Editing an antibody Fv against a PaaI family thioesterase

The starting design was an antibody Fv, modelled lying across the strands and neighbouring loops of a PaaI family thioesterase from Algiphilus. Every structure here was predicted, and every verdict on binding was calculated from those models rather than measured.

The target sequence, possibly one domain of the protein: MTDNPYQTMAQRFLEAIPHNQALGIALVDLQRGRARCRLPGKPALQGDPERGLYFPSVLLTLADAASGVAFVSALNEMVSVATLDLRIDYLRPVSVAEALVVDAHCYRCSGDVGFVQCDIHAEDAGAHAARVTASFMRRATRPGAAR

The starting heavy and light chains: VH: EVQLQESGPSLVKPSQTLSLTCSVTGDSGTGFVLSWIRKFPGNKLEYMGYIDDEDDTGYHPSLKSRISITRDTSKNQYYLQLNSVTTEDTATYYCASRYNKVWGAGTTVTVSS VL: DIVLTQSPATLSVTPGDSVSLSCRASQSVGKNLHWYQQKSHESPRLLIKYANELVSGIPSRFSGSGSGTDFTLSINSVETEDFGMYFCQQHTLSSSTFGGGTKLEIK

Backbone model:
């Protein structure tokens, strides 16, 4: 994760959002327009202590982060982006004992809008935990961005 | 706990189609993604491809013209077809979960006239 | 195609020795490098994921290191049950490939 020019941009984008840092979301692979993020499981992320299952909102946050990274990677420039729409279909619950892996793919850029599809899996079992579709808007280039 | 088991013929003639089945038991649900991997004589492993729960597939570029991975959701079975086999397709074939934590026992297929 | 080159091809050791196995990638795979053990007549067994994460249930004498293109699997104080084949695998968004393997055998 050190030689890809998109890696530095994507990592900075992911780190700029304090909520992503607080959860421990890590970028583990990156291609132009595609990102894989990973969230190691931990007890603080559970919504049901008796069953030990992730809060659904954790999956939503993971998907939004990975989708944003995939879009920024597709643009290949450091710009601000905003989520326009995000739909998540929760397919099955996952124990916080397993890490979550999300694969995001920006499959279309049209003007300033990117369209992203994500899949979230439980890492050990490979179970498909959620499917996400999202759209993002790029914002205007900030003054001084060339620096 | 997901358990995987391969089945199919042990001998296939050149130019024929190799057809294998992976049976999945345990908690596979509707979100399971399955991969096929083979090991050649000489201990070389090759990732062949995968199928997901929407029937999207990804195939190794060298196999793309002759491989097909499919599934039957009612039987919880996954299928590998490899067309026009040659002796170079002799291998042990495995099915495995998406991130390769769970593997089947493997089935050895010999391609010989 | 990302090529993984494992060295040495064969490593002969005495139980109790500490060893290191090398895997080199033809282009960066970040930390998407995983290590497997395969004993005769068994399926591959995942040992290390993401270069350095020990899989639950795997003995702590196994460890992994590296990122990008150069990776190492280390076995501290080899036990008789550790002899067999060791493979590295990259599993990136674009592809998945395996190395050619290292045979760990008793001297």
């Amino acid at each position: 994760m050190t030689d890809n020019p998109y890696q530095t941009m994507a990592q900075r984008f992911l780190e700029a959002i304090p909520h992503n840092q607080a959860l421990g979301i890590a970028l583990v692979d990156l291609q132009r327009g595609r990102a894989r993020c990973r969230l190691p499981g931990k007890p603080a992320l559970q919504g049901d202590p008796e069953r030990g299952l992730y809060f659904p909102s954790v999956l939503l946050t993971l998907a939004d982060a990975a989708s944003g990274v995939a879009f920024v990677s597709a643009l290949n420039e450091m710009v601000s982006v905003a989520t326009l729409d995000l739909r998540i279909d929760y397919l099955r619950p996952v124990s916080v004992a397993e890490a979550l892996v999300v694969d995001a793919h920006c499959y279309r850029c049209s003007g300033d809008v990117g369209f992203v599809q994500c899949d979230i899996h439980a890492e050990d079992a490979g179970a498909h935990a959620a499917r996400v579709t999202a759209s993002f808007m790029r914002r205007a280039t900030r003054p001084g961005a060339a620096r | 706990e997901v358990q995987l088991q391969e089945s199919g013929p042990s001998l296939v003639k050149p130019s024929q189609t190799l057809s294998l089945t992976c049976s999945v038991t345990g908690d596979s649900g509707t979100g399971f993604v399955l991969s096929w991997i083979r090991k050649f004589p000489g201990n070389k492993l090759e990732y062949m491809g995968y199928i997901d729960d929407e029937d999207d597939t990804g195939y190794h570029p060298s196999l793309k013209s002759r491989i097909s991975i499919t599934r039957d959701t009612s039987k919880n079975q996954y299928y590998l077809q490899l067309n026009s086999v040659t002796t170079e397709d002799t291998a042990t074939y495995y099915c495995a979960s998406r991130y390769n934590k769970v593997w089947g026992a493997g089935t050895t297929v010999t391609v010989s006239s | 195609d990302i090529v993984l080159t494992q060295s040495p091809a064969t490593l002969s050791v005495t139980p109790g020795d500490s060893v290191s196995l090398s895997c080199r990638a033809s282009q960066s795979v970040g930390k998407n490098l995983h290590w497997y053990q395969q004993k005769s007549h068994e399926s591959p067994r995942l040992l290390i994921k993401y270069a350095n994460e020990l899989v639950s249930g795997i003995p702590s004498r196994f460890s992994g290191s590296g990122s990008g293109t150069d990776f190492t699997l280390s076995i501290n104080s080899v036990e008789t049950e550790d002899f067999g084949m060791y493979f590295c695998q990259q599993h990136t968004l674009s592809s998945s490939t395996f190395g050619g393997g290292t045979k760990l055998e008793i001297k």

Residues are numbered sequentially along each chain, not by an antibody scheme. The heavy chain reached the target's Arg92, His128 and Arg131 through CDR-H1 and CDR-H2, while CDR-H3 lay over Asp103, His121 and Glu123. The light chain set CDR-L1 and CDR-L3 against the target's strands from Val28 to Arg36, with CDR-L2 beside Arg38 and Glu123. A script chose the edits, and each variant was made from, and compared with, the best design so far.

Variant 1. Heavy-chain R98T and light-chain N32K together sent computed binding far down. Heavy-chain Arg98, in CDR-H3, had formed a salt bridge with the target's Asp103 and rested on His121, though near the like charge of Arg36. Light-chain Asn32, in CDR-L1, had hydrogen bonded to the target's Val28 backbone and leaned on Asp29. Threonine lacks arginine's reach and charge, and lysine is much longer than asparagine, so either could have been responsible. The variant could not be placed reliably on the target, and both edits were dropped.

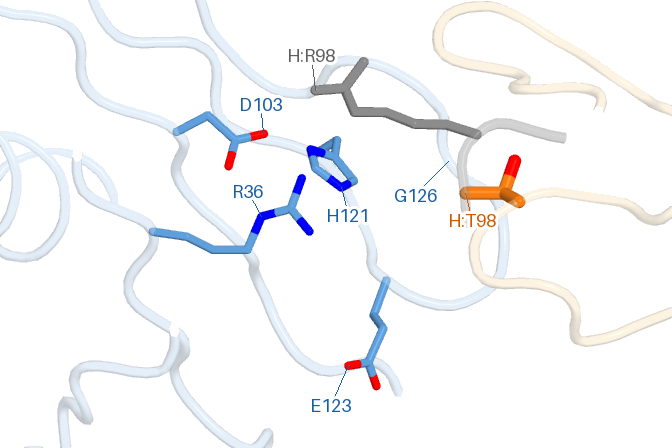
Heavy-chain R98T near the target's Arg36, Asp103 and His121, with the old side chain gray, the new one orange and target residues blue. Each close-up shows one of several predicted models, with close polar atoms joined by dashes; only those that persist from model to model count as bonds in the text.

Variant 2. The light-chain pair Y50P and T92I was computed to be strongly unfavorable. Tyr50, in CDR-L2, had lain against the target's Arg38 and Glu123 and hydrogen bonded to the latter, while Thr92, in CDR-L3, had touched Asp29. Proline removes the ring and hydroxyl and constrains the backbone; isoleucine offers an acidic neighbour nothing polar. With no dependable model of the complex, the blame could not be divided, and neither edit was kept.

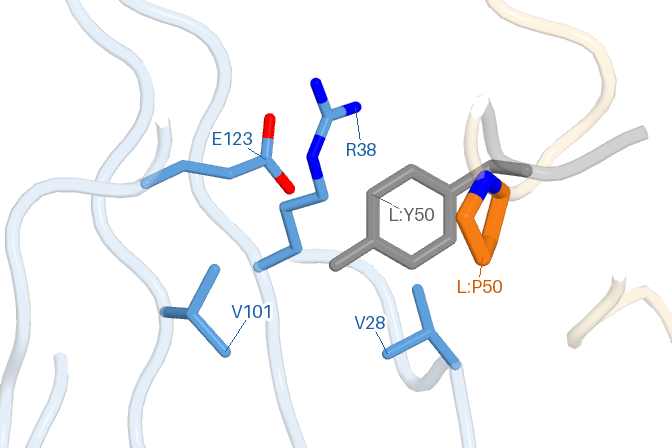
Light-chain Y50P, laid onto the earlier design's pose, with the target's Val28, Arg38 and Glu123.

Variant 3. With heavy-chain Y99L and light-chain S28R, computed binding fell steeply. Heavy-chain Tyr99, in CDR-H3, had covered the target's Val101, His121 and Glu123, whereas light-chain Ser28, in CDR-L1, only grazed Thr2. Losing the broad aromatic ring seemed the likelier cause, but the edits came together and the new binding arrangement was uncertain. The starting design remained the best design so far.

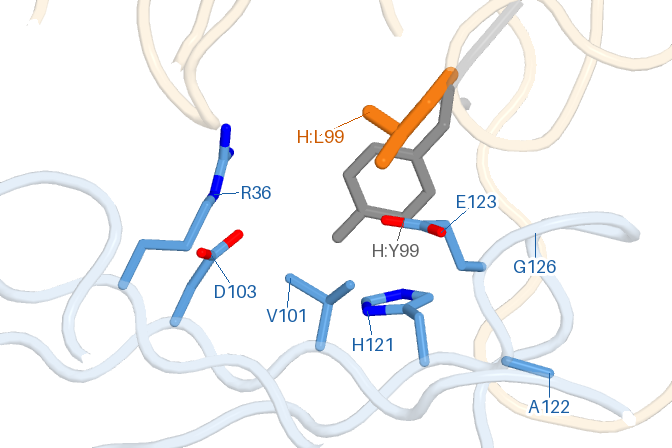
Heavy-chain Y99L, superimposed on the earlier design's pose, with the target's Val101, His121 and Glu123.

Variant 4. Light-chain G30V and S94N raised computed binding. Gly30, in CDR-L1, had made no consistent contact, but valine nestled against the target's Gln7, Val28 and Asp29. Position 94, in CDR-L3, stayed marginal, brushing the target's Gln31 as serine and also Arg34 as asparagine. Light-chain Lys31 and Asn32 now paired backbone to backbone with the target's Val28, and heavy-chain Tyr99 gained a hydrogen bond to His121, though some earlier contacts lapsed. Valine plausibly filled empty space and steadied the loop, but it was not tested alone. Both edits were carried forward.

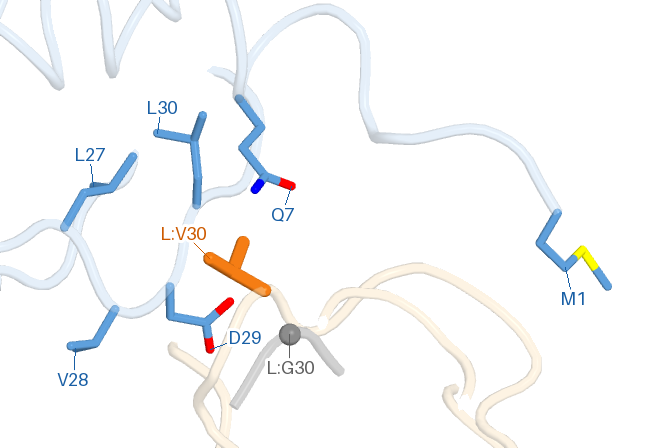
Light-chain G30V beside the target's Gln7, Val28 and Asp29.

Variant 5. Light-chain Q27V left computed binding essentially unchanged. Gln27, in CDR-L1, had only skimmed the target's Gln31, and valine found no lasting partner. This position apparently lay too far out to matter much, and the edit was not kept.

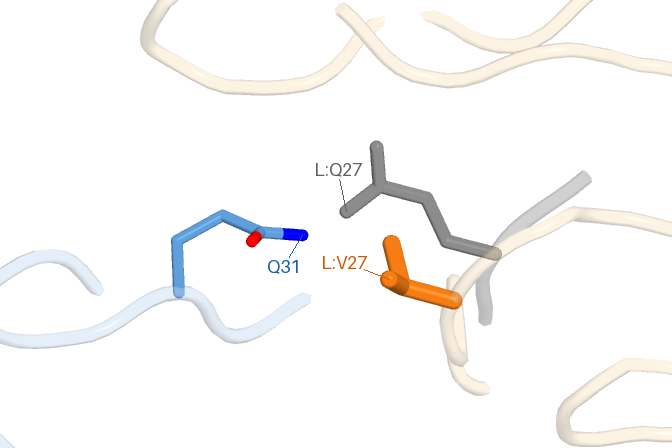
Light-chain Q27V near the target's Gln31.

Variant 6. Computed binding went down with heavy-chain R98S and light-chain V29L. Heavy-chain Arg98 had held the target's Asp103 in a salt bridge and hydrogen bonded to His121 and His128; serine made no sustained contact. Light-chain position 29, in CDR-L1, was in faint contact with the target's Val28 and Asp29 both before and after. As in variant 1, shortening the arginine was a likely cause, though again it was not isolated. Both edits were discarded.

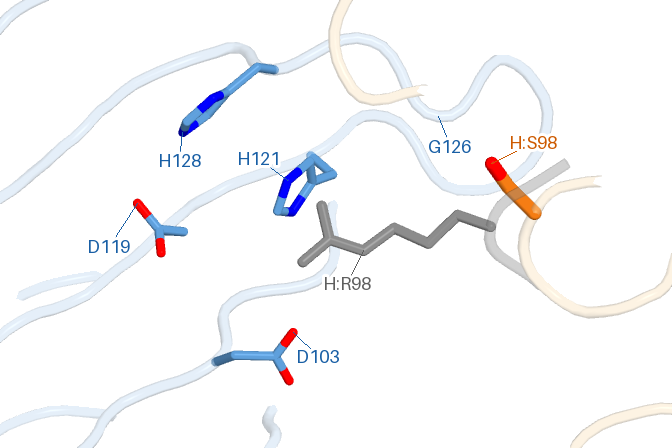
Heavy-chain R98S with the target's Asp103, His121 and His128.

Variant 7. Light-chain Y50A was computed to be highly unfavorable. Tyr50 had spanned the target's Val28, Arg38 and Glu123, with a hydrogen bond to Glu123, and the alanine variant yielded no trustworthy placement. Because this edit came alone, it showed that the prediction depended on the tyrosine, probably because a methyl group could not cover the same surface. Tyr50 stayed.

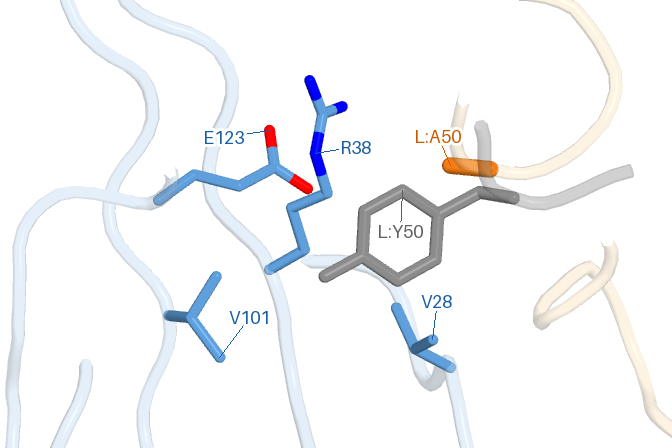
Light-chain Y50A among the target's Val28, Arg38, Val101 and Glu123.

Variant 8. Light-chain N32S was computed to be favorable. Asn32 had paired its backbone with the target's Val28 and directed its side chain at Asp29. Serine kept the pairing and turned its side-chain hydrogen bond to the Val28 backbone. Light-chain Val30 and Lys31 gained packing on the target's Leu27 and Val28, respectively, although heavy-chain Arg98 lost its hydrogen bond to His121 and light-chain Lys49 its salt bridge to Asp124. A smaller polar residue seemed to let CDR-L1 settle closer to the strand, consistent with the poor showing of the variant carrying lysine here. This became the best design so far.

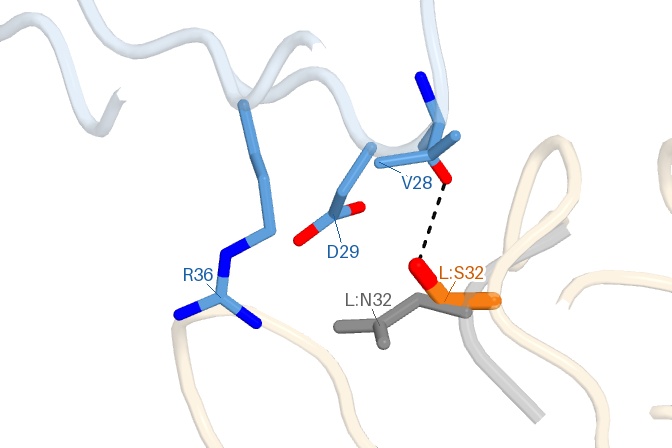
Light-chain N32S beside the target's Val28, Asp29 and Arg36.

Variant 9. The light-chain edits K31R and K49F lowered computed binding. Arg31, in CDR-L1, preserved lysine's contacts with the target's Val28 but brought its positive charge near Arg38. At framework position 49, phenylalanine removed a similar repulsion from Arg38, yet traded a salt bridge with Glu123 for mere packing. Light-chain Tyr50 also lost its hold on Glu123, and light-chain His91 its backbone hydrogen bond to Arg36. A poorer match of charges may have been the cause, through either edit, and neither was retained.

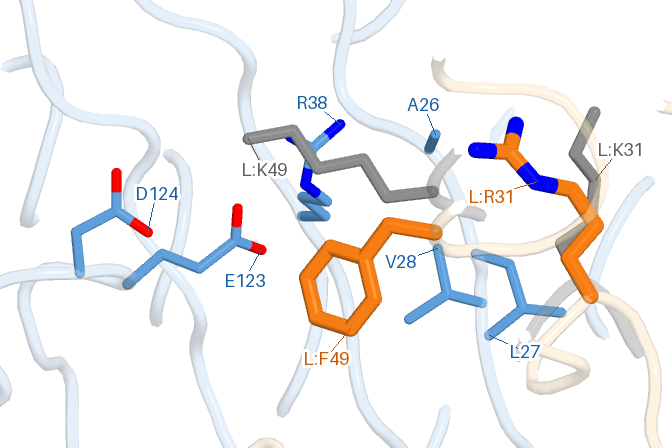
Light-chain K31R and K49F with the target's Val28, Arg38, Glu123 and Asp124.

Variant 10. Computed binding held about level with light-chain E53W. Glu53, in CDR-L2, had formed a salt bridge with the target's Arg38; tryptophan instead rested on Arg38 and Pro40, and light-chain Lys49 regained Asp124. These gains may have offset the missing charge pair. The Tyr50 and His91 contacts lost in variant 9 disappeared here too, so their loss alone probably did not explain that earlier decline. Glu53 was kept.

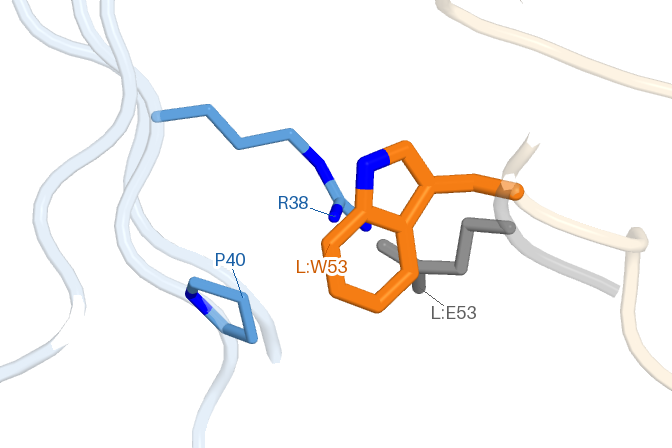
Light-chain E53W against the target's Arg38 and Pro40.

Variant 11. Heavy-chain D53N made no clear difference to computed binding. Asp53, in CDR-H2, had hydrogen bonded to the target's His128, whereas asparagine lay against Gly126 and Ala127, and heavy-chain Val33 gained contact with Gly126. The target loop seemed to accept either arrangement without needing a charge here. The edit was set aside.

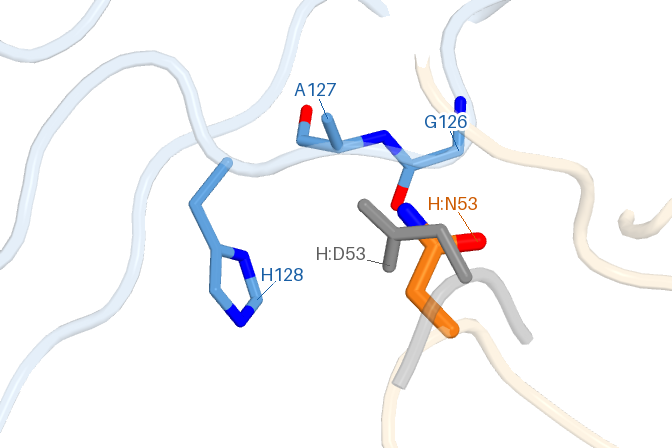
Heavy-chain D53N beside the target's Gly126, Ala127 and His128.

Variant 12. Computed binding went up with heavy-chain G31D and light-chain L93F. Heavy-chain Gly31, in CDR-H1, had scarcely reached the target's Gly126 and Ala127, but aspartate formed a salt bridge with Arg92. Light-chain Leu93, in CDR-L3, had sat on the target's Asp29, Arg34, Ala35, Arg36 and Asp103. Phenylalanine gave up Asp103 and a backbone hydrogen bond to Asp29, but spread onto Leu30 and Gln31. Heavy-chain Val33 gained a backbone pairing with the target's Ala125, and heavy-chain Asp52 took over the His128 hydrogen bond from Asp53. The new charge pair and the broader ring could each have helped, and both edits were carried forward.

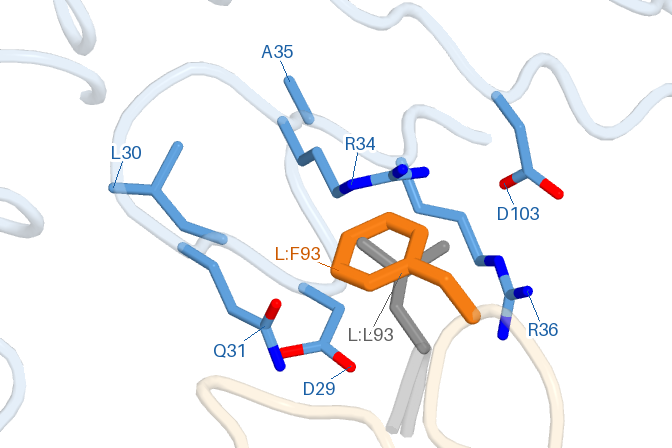
Light-chain L93F over the target's Asp29, Leu30, Gln31, Arg34, Ala35 and Arg36.

Variant 13. Heavy-chain Y99E combined with light-chain Y50V drove computed binding sharply down. Heavy-chain Tyr99 had hydrogen bonded to the target's His121 and packed against it and Glu123; glutamate lost these contacts and put one negative charge beside another. Light-chain Val50 still touched the target's Val28 and Arg38 but no longer reached Glu123. Stripping both rings from around that glutamate probably explained the fall, though their shares could not be separated. Both tyrosines stayed.

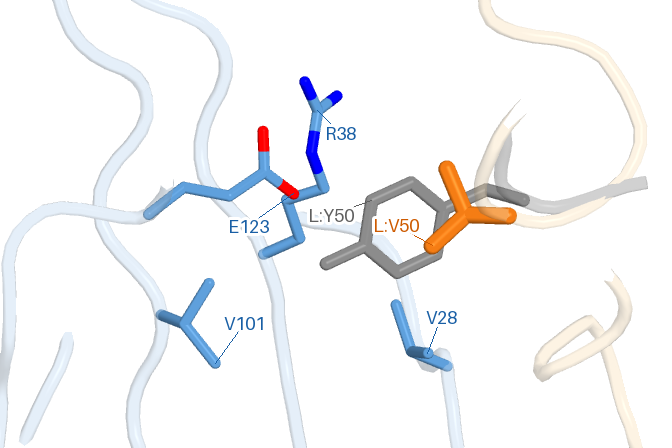
Light-chain Y50V with the target's Val28, Arg38 and Glu123.

Variant 14. Light-chain S28I and E53L were computed to be roughly neutral. Isoleucine kept Ser28's packing on the target's Asn4 but lost its hydrogen bond to Gln7. Leucine gave up Glu53's salt bridge and hardly met the target's Arg38. The contacts did not explain why these losses cost so little, although variant 10 had also suggested that the salt bridge was dispensable. Neither edit was adopted.

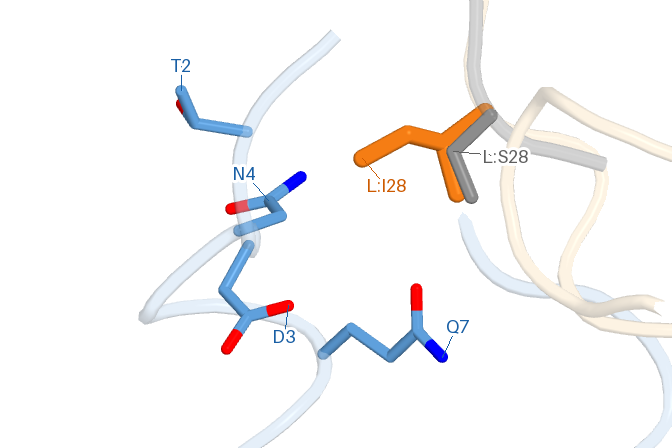
Light-chain S28I near the target's Thr2, Asn4 and Gln7.

The best design overall was variant 12, carrying heavy-chain G31D and light-chain G30V, N32S, L93F and S94N. Its computed binding was far above that of the start, and its interface was predicted with confidence.

The final sequences: VH: EVQLQESGPSLVKPSQTLSLTCSVTGDSGTDFVLSWIRKFPGNKLEYMGYIDDEDDTGYHPSLKSRISITRDTSKNQYYLQLNSVTTEDTATYYCASRYNKVWGAGTTVTVSS VL: DIVLTQSPATLSVTPGDSVSLSCRASQSVVKSLHWYQQKSHESPRLLIKYANELVSGIPSRFSGSGSGTDFTLSINSVETEDFGMYFCQQHTFNSSTFGGGTKLEIK

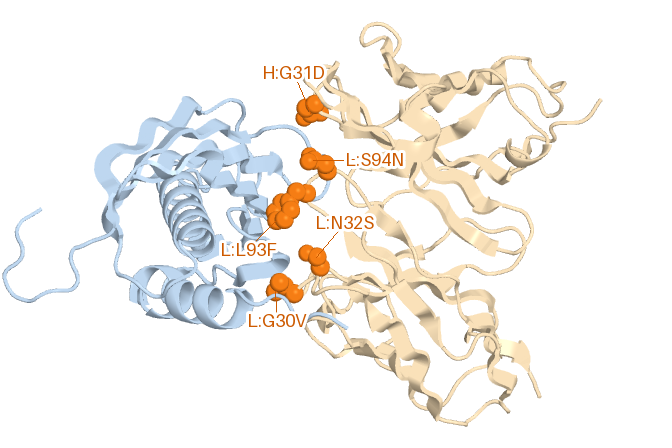
The whole final complex, with the target pale blue, the binder pale orange and side chains that differ from the start as orange spheres.

For this target, the predictions favored tyrosines around its Glu123: light-chain Tyr50, extending to Val28 and Arg38, and, on evidence from paired edits, heavy-chain Tyr99 against His121. They also favored designs that kept the long heavy-chain Arg98, which in the final model lay on the target's His121 and Gly126 and no longer bridged to Asp103. Along the target's Val28 strand, they favored backbone pairing with a small polar serine at light-chain 32. Valine at light-chain 30, phenylalanine at light-chain 93 across the target's Asp29 to Arg36, and aspartate at heavy-chain 31 facing Arg92 all belonged to favorable pairs, without individual proof. Light-chain 27 and 53 and heavy-chain 53 tolerated the changes tried. The predictions argued against shrinking either tyrosine or heavy-chain Arg98, and, less directly, against a long side chain at light-chain 32, an acid beside the target's Glu123, or trading light-chain Lys49's salt bridge away while bringing a new positive charge toward the target's Arg38.